# A nanobody against a phage tail assembly protein

A tyrosine on one of the target's helices, with a phenylalanine beside it, marks the spot where the starting nanobody's CDR1 and CDR2 loops converge. The target is a Burkholderiales phage tail assembly protein, possibly just one domain of it. Nothing here is measured: all structures and effects on binding are model predictions.

Target: MAIKKGNAPKTIPAKLTIKGQGETNALNLTYRNLKSTEFKDFVESLQGKKDPFYPSVAVHIVAEWDTDYSLSIEGMQELEDERPGTLRAIIEGFHKSRQFALEKN

Starting nanobody: QVQLAESGGGLVQPGGSLRLSCSASGGISIILIMGWYRQAPGKQRELVASIMMQGGVSTNYADSVKGRFTISRDNVEKRVYLEMNNLKPEDTAVYYCNALSVGGDYWGQGTQVTVSS

This is the structural model for those sequences.
């Protein structure tokens, strides 16, 4: 499909591989494909606030996922507390999924 | 726009130690994650270690370096360090600093680490 004004996908499905605690787990999720300016503005709006920074980013960029943790600040905190490093993986996946040279099919 | 400068590479004997440093400078971009990647000749670039730059400390390591390498940060100076202990010949590579900012990935030019007797 040719690139045209306004035809970027609104969401991007992704599969993350979470390694830790002697396990390798899959996390399937769908990212909100925010405009670069929208994401930048959102992150800047978090500066100086007391809200948990990385949980707030993760809630903002994830539209749905295949786990029973809630898509909320509390759910993100619980997930990270139980599996440290997961929020990093989610945020890294967001950037990787939006690059042109993402995955070959 | 973020600019990255690495230092601390060099030649070391097996079992030795090195400390890499990376400083981020330039624009006002918020840096989310910094880390170290390495690339040996003929191999793909691989993650060595990463650290979250905002909030509390959270680190990640490649299995091959766990227990030997430690990543740390200085948020005031916008620096990250990689303490490399018990170095092995297979750690020989160019080590690149990486910063993931709100605007995308930034990479340093790399510093050579050679582990040889």
């Amino acid at each position: 499909m040719a690139i045209k004004k306004g035809n970027a996908p609104k969401t991007i499905p992704a599969k993350l591989t979470i390694k830790g605690q002697g396990e390798t787990n899959a996390l399937n999720l769908t990212y909100r494909n925010l405009k670069s300016t929208e994401f930048k503005d959102f992150v800047e709006s978090l500066q100086g606030k007391k809200d948990p920074f990385y949980p707030s980013v993760a809630v903002h960029i994830v539209a749905e996922w295949d786990t029973d943790y809630s898509l909320s600040i509390e759910g993100m905190q619980e997930l990270e507390d139980e599996r440290p490093g997961t929020l990093r993986a989610i945020i890294e996946g967001f950037h990787k999924s939006r690059q042109f040279a993402l995955e070959k099919n | 726009q973020v600019q990255l400068a690495e230092s601390g590479g060099g030649l070391v004997q097996p079992g030795g130690s090195l400390r890499l440093s990376c400083s981020a400078s330039g624009g006002i971009s918020i840096i989310l994650i910094m880390g170290w990647y390495r690339q040996a000749p003929g191999k793909q670039r691989e993650l060595v270690a990463s650290i979250m730059m905002q909030g509390g400390v959270s680190t990640n390591y490649a299995d091959s370096v766990k227990g030997r390498f430690t990543i740390s940060r200085d948020n005031v100076e916008k620096r990250v360090y990689l303490e490399m202990n018990n170095l092995k010949p297979e750690d020989t590579a160019v080590y690149y600093c990486n910063a993931l900012s709100v605007g995308g990935d930034y990479w340093g030019q790399g510093t050579q680490v050679t582990v040889s007797s």

Numbering is sequential along each chain and follows no antibody scheme. All mutations are in the nanobody. Each mutant is compared with the template, the best design so far.

## L100M and S101V

In CDR3, L100 rests against target E92 and H95, while S101 grazes H95. Do L100M and S101V affect binding?

Prediction: They don't appear to, and the template stays. Both new residues keep the old contacts, and framework Y37 and L47 reach target R88 without apparent benefit. Methionine is probably a fair hydrophobic substitute for leucine here.

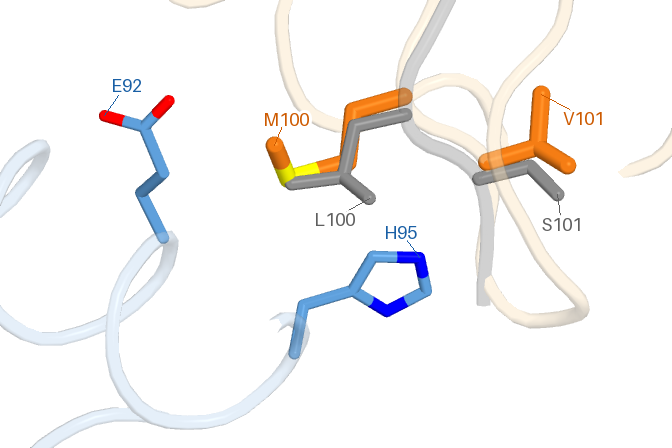
L100M and S101V near target E92 and H95, with old side chains gray, new ones orange and target residues blue. Dashes in these pictures mark polar contacts in a single prediction; the description keeps to bonds found in a majority of the models.

## I33R and D105N

CDR1's I33 lies against target R88 and E92, and CDR3's D105 forms a salt bridge with target K96. Do I33R and D105N help, or are they a liability?

Prediction: A serious liability, so both are dropped. No reliable complex emerges. Arginine may be repelled by target R88, and asparagine lacks the charge for a salt bridge; either could be responsible.

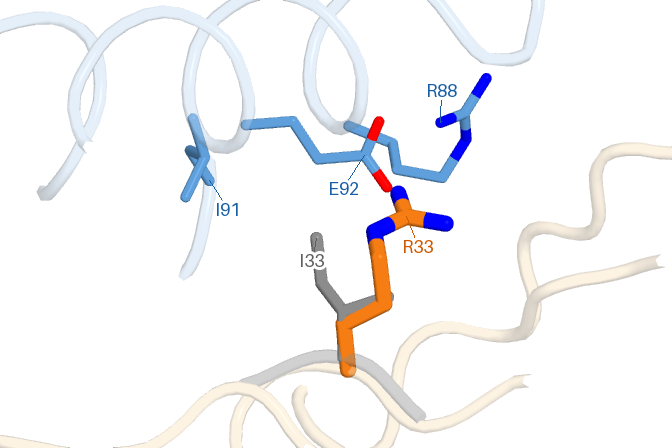
I33R laid onto the template's pose, beside target R88, I91 and E92.

## I30L and L100E

CDR1's I30 touches target V43, E44 and Q47, and L100 touches target E92 and H95. What's the verdict on I30L with L100E?

Prediction: Unfavourable, with much weaker binding; the template stays. The nanobody's placement becomes uncertain. Glutamate may be repelled by target E92, though the altered branching at position 30 could also matter.

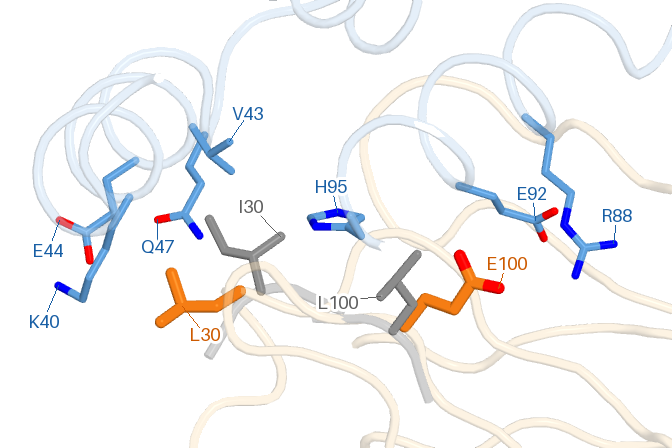
I30L and L100E with target V43, E44, Q47, E92 and H95.

## I30L and L100S

I30, against target V43, E44 and Q47, again becomes leucine, while L100, against target E92 and H95, becomes serine. Does this pair alter binding?

Prediction: It seems to: binding weakens sharply, and the pair is discarded. There is no dependable pose. Serine is neutral, so repulsion cannot explain both this mutant and the previous one. Lost hydrophobic bulk at 100, or the shared I30L, could.

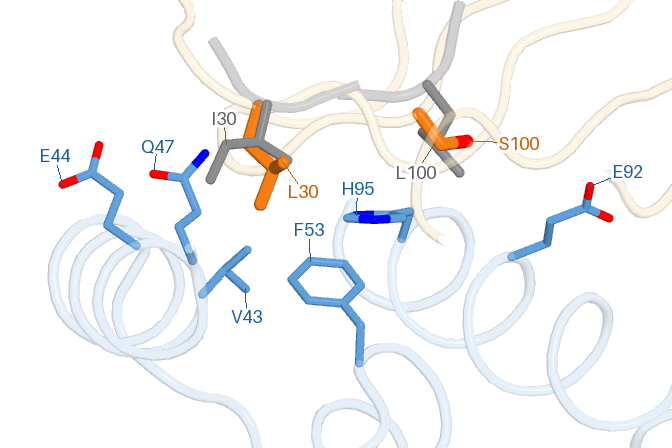
I30L and L100S with target V43, E44, F53, E92 and H95.

## M52F and G55S

In CDR2, M52 nestles against target Y54, L87 and R88, and G55 brushes target Y54. Are M52F and G55S an improvement or a liability?

Prediction: A large improvement, and this becomes the template. F52 contacts target Y54 and R88, while S55 lightly touches target F53 and Y54. Binder I33 gains target I91, Y37 hydrogen-bonds to target E92, and L47 meets target R88, though I30 loses target Q47. A rigid ring may seat better against the tyrosine than flexible methionine, but the serine's share is unknown.

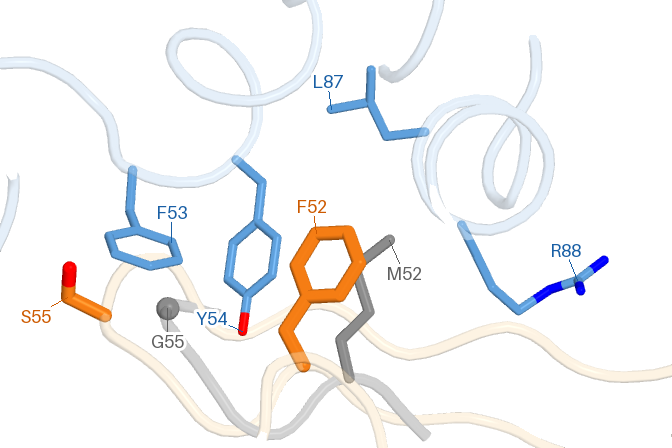
M52F and G55S among target F53, Y54, L87 and R88.

## S101E and D105E

In this template, S101 makes a backbone hydrogen bond to target H95, and D105 only skims target Q99. How do S101E and D105E fare?

Prediction: Favourably: binding improves, and both are carried forward. E101 keeps the backbone bond, E105 forms a salt bridge with target K96, and Y37 adds a hydrogen bond to target R88. Glutamate's extra reach plausibly restores the bridge, outweighing its closeness to the similarly charged target E92.

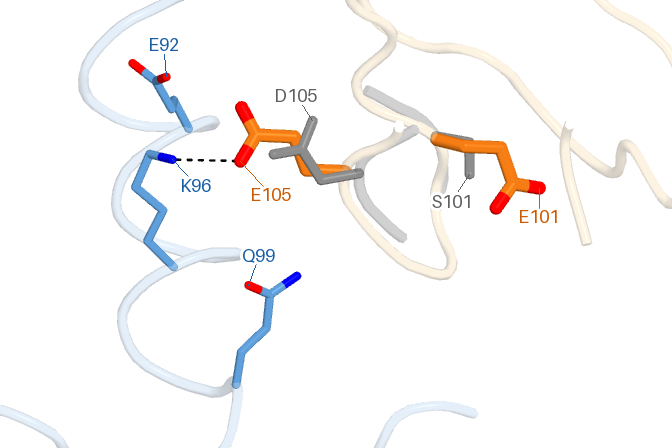
S101E and D105E with target E92, K96 and Q99.

## G104E and E105S

CDR3's G104 grazes target H95 and Q99, and E105 pairs with target K96 near E92. Do G104E and E105S make a difference?

Prediction: They seem to: binding weakens greatly, so the template stands. S105 has no lasting contact and E104 only brushes target H95, although binder S58 gains a hydrogen bond to target E80. Shifting the acid along the loop forfeits the salt bridge, and losing glycine may also strain the backbone.

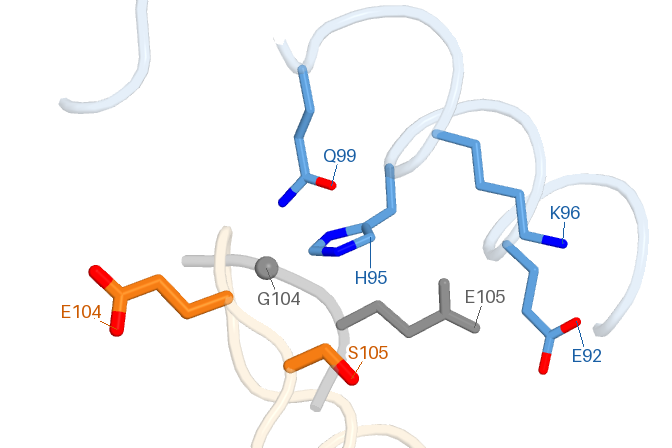
G104E and E105S with target E92, H95, K96 and Q99.

## L32H and G104D

CDR1's L32 leans on target F39 and F53 and makes a backbone hydrogen bond to target Y54. G104 lightly touches target H95 and Q99. Do L32H and G104D strengthen binding or undermine it?

Prediction: They undermine it badly and are not kept. The model finds no convincing arrangement. Histidine may fit poorly in leucine's hydrophobic niche, or the CDR3 loop may need its glycine.

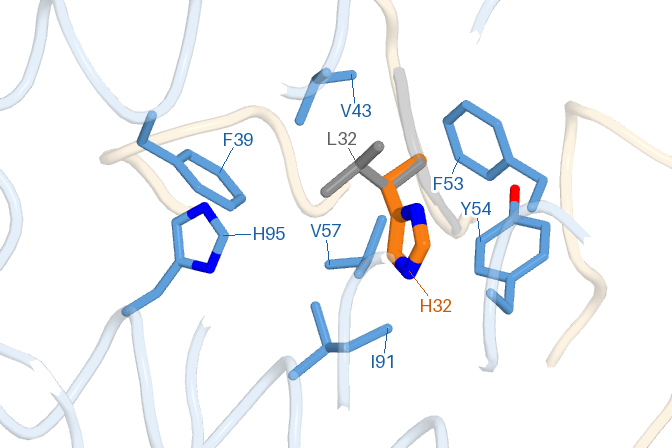
L32H overlaid on the template's pose, among target F39, V43, F53 and Y54.

## I30N and S50A

I30 sits against target V43 and E44, and CDR2's S50 against target R88. What's the verdict on I30N with S50A?

Prediction: Strongly unfavourable; the template is unchanged. The pose is unresolved. Asparagine offers target V43 a polar surface in place of isoleucine's close hydrophobic fit, while alanine removes a hydroxyl near R88. Either might be costly.

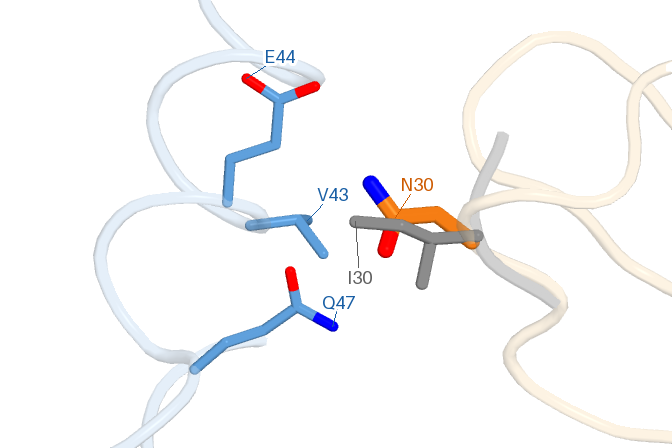
I30N superimposed on the template's pose, beside target V43, E44 and Q47.

## I31L and S58N

Neither I31 in CDR1 nor S58 in CDR2 has a consistent target contact. Do I31L and S58N affect binding?

Prediction: They seem to: binding improves, giving a new template. L31 now brushes target Y54, and N58 brushes target E80. Contacts this faint do not readily explain the gain.

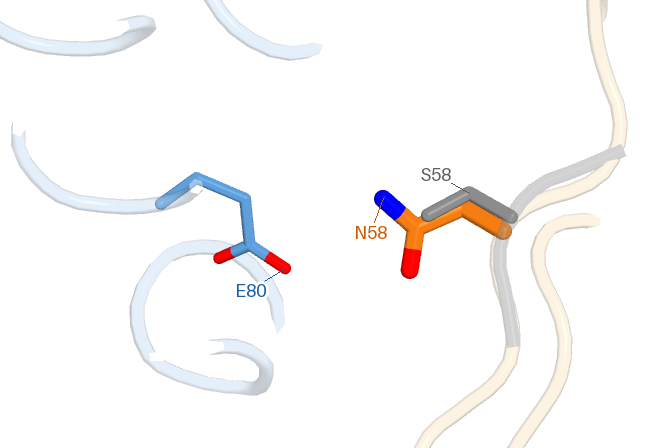
S58N beside target E80.

## I30R and E105W

I30 contacts target V43 and E44, while E105 bridges to target K96 close to E92. Are I30R and E105W a help or a hindrance?

Prediction: A major hindrance, and both are set aside. No trustworthy pose remains. Arginine might have paired with target E44, but it gives up isoleucine's compact shape, and tryptophan cannot keep the salt bridge.

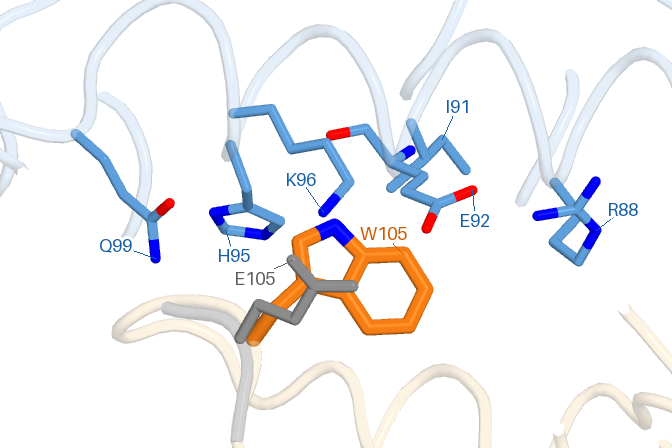
E105W laid onto the template's pose, near target E92, H95, K96 and Q99.

## F52W, Q54R and G56P

In CDR2, F52 rests on target Y54. Binder Q54 lies against target F53 and Y54, with a backbone hydrogen bond to the latter, and G56 has no steady partner. Where do F52W, Q54R and G56P leave binding?

Prediction: Improved, and all three enter the template. W52 spans target Y54, E80 and L87, R54 preserves glutamine's contacts, and P56 stays clear of the target. Binder L32 loses target F39, and I33 loses target I91. The larger ring's coverage may help, as may stiffening by proline, but neither is tested alone.

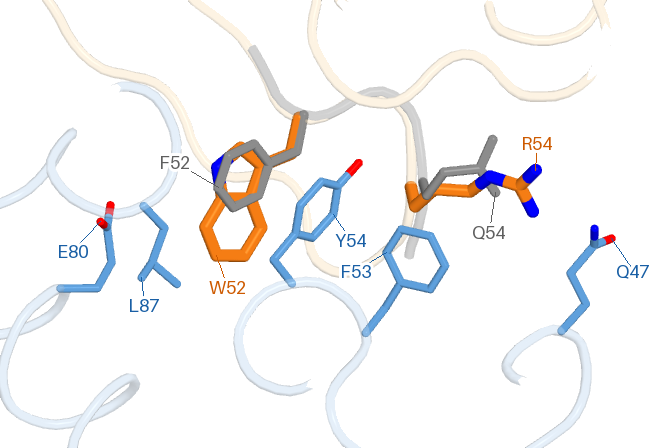
F52W and Q54R among target F53, Y54, E80 and L87.

## R54G and G104P

Binder R54 lies along target F53 and Y54, its backbone bonded to the tyrosine, and G104 skims target H95. Do R54G and G104P change binding?

Prediction: They seem to: binding falls steeply, and the template is retained. The nanobody has no well-defined position. Glycine removes the side chain covering the aromatic pair, and proline may force an unsuitable bend in CDR3.

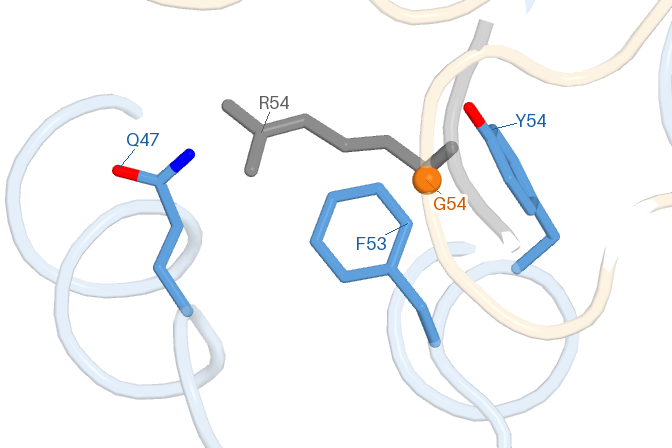
R54G beside target Q47, F53 and Y54.

## L32I and G104I

L32 touches target F53 and bonds through its backbone to target Y54, while G104 grazes target H95. Do L32I and G104I improve binding, or are they a liability?

Prediction: A severe liability, so neither is kept. The complex cannot be modelled with confidence. Isoleucine branches close to the backbone, which could disturb the fit at 32 or crowd the loop at 104.

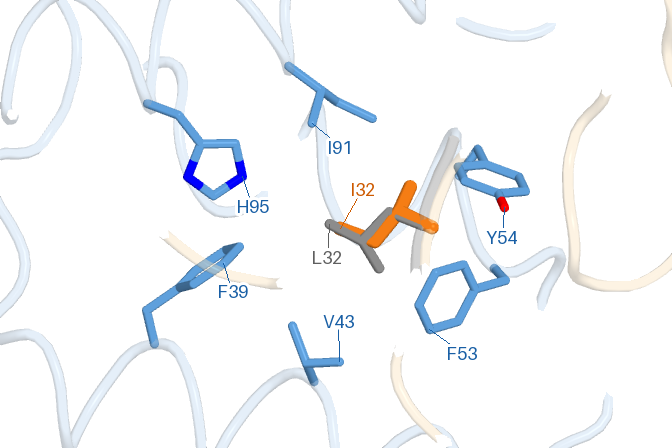
L32I among target F39, V43, F53 and Y54.

## R54Y and V102I

Binder R54 contacts target F53 and Y54, with its backbone bond to Y54. CDR3's V102 sits against target F39, K40 and V43. What's the verdict on R54Y with V102I?

Prediction: Unfavourable, with far weaker binding; the template holds. Both residues keep their contacts, and the binder's new tyrosine even adds a hydrogen bond to target Q47. The contacts do not account for the loss.

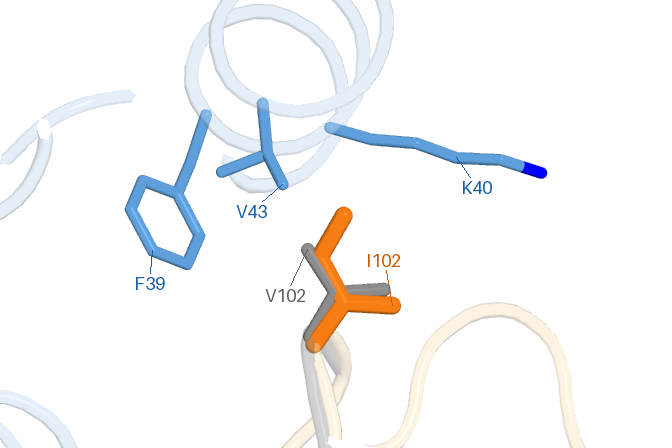
V102I against target F39, K40 and V43.

## L32V and N58Y

L32 meets target F53 and makes its backbone bond to target Y54, while N58 just reaches target E80. Do L32V and N58Y affect binding?

Prediction: They seem to: binding weakens greatly, and both are dropped. No credible pose is found. Valine may be too short to reproduce leucine's fit, or tyrosine too bulky at 58.

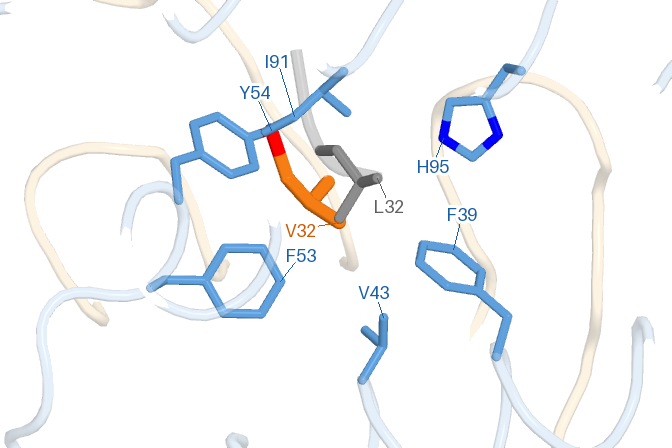
L32V among target F39, V43, F53 and Y54.

## The resulting design

The best design carries I31L, M52W, Q54R, G55S, G56P, S58N, S101E and D105E. It is predicted to bind far better than the start, with a confidently modelled interface.

Final nanobody: QVQLAESGGGLVQPGGSLRLSCSASGGISILLIMGWYRQAPGKQRELVASIWMRSPVNTNYADSVKGRFTISRDNVEKRVYLEMNNLKPEDTAVYYCNALEVGGEYWGQGTQVTVSS

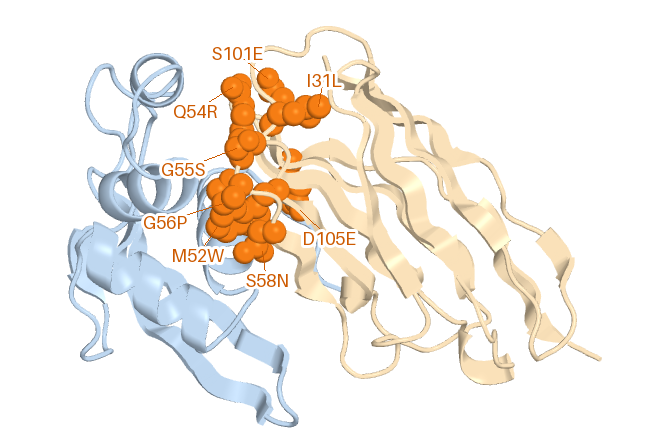
The whole final complex, with the target pale blue, the binder pale orange and side chains that differ from the start as orange spheres.

## What does this target want from a binder?

The predictions favor close cover of target F53 and Y54: an aromatic ring at binder position 52, leucine at 32, and a long, flexible arginine or glutamine at 54. Binder residues 32, 53 and 54 also hydrogen-bond to target Y54 through their backbones.

Along the neighbouring helices, they favor hydrophobic side chains: binder I30 against target V43 and E44, I33 against Y54 and R88, V102 against F39, K40 and V43, and leucine or methionine at 100 against E92 and H95. Position 105 appears to need an acid long enough to reach target K96. The framework contributes too, with Y37 bonding to target R88 and E92, L47 resting on R88, and D63 bonding to the backbone of target Q21 and G22.

The predictions argue against replacing binder I30, L32 or G104, placing polar residues at 33 or 100, or removing the charge at 105. Even similar hydrophobic substitutes appear in much weaker mutants. Because every mutation comes with at least one other, these are recurring patterns or plausible readings, and no single change is shown to be the cause.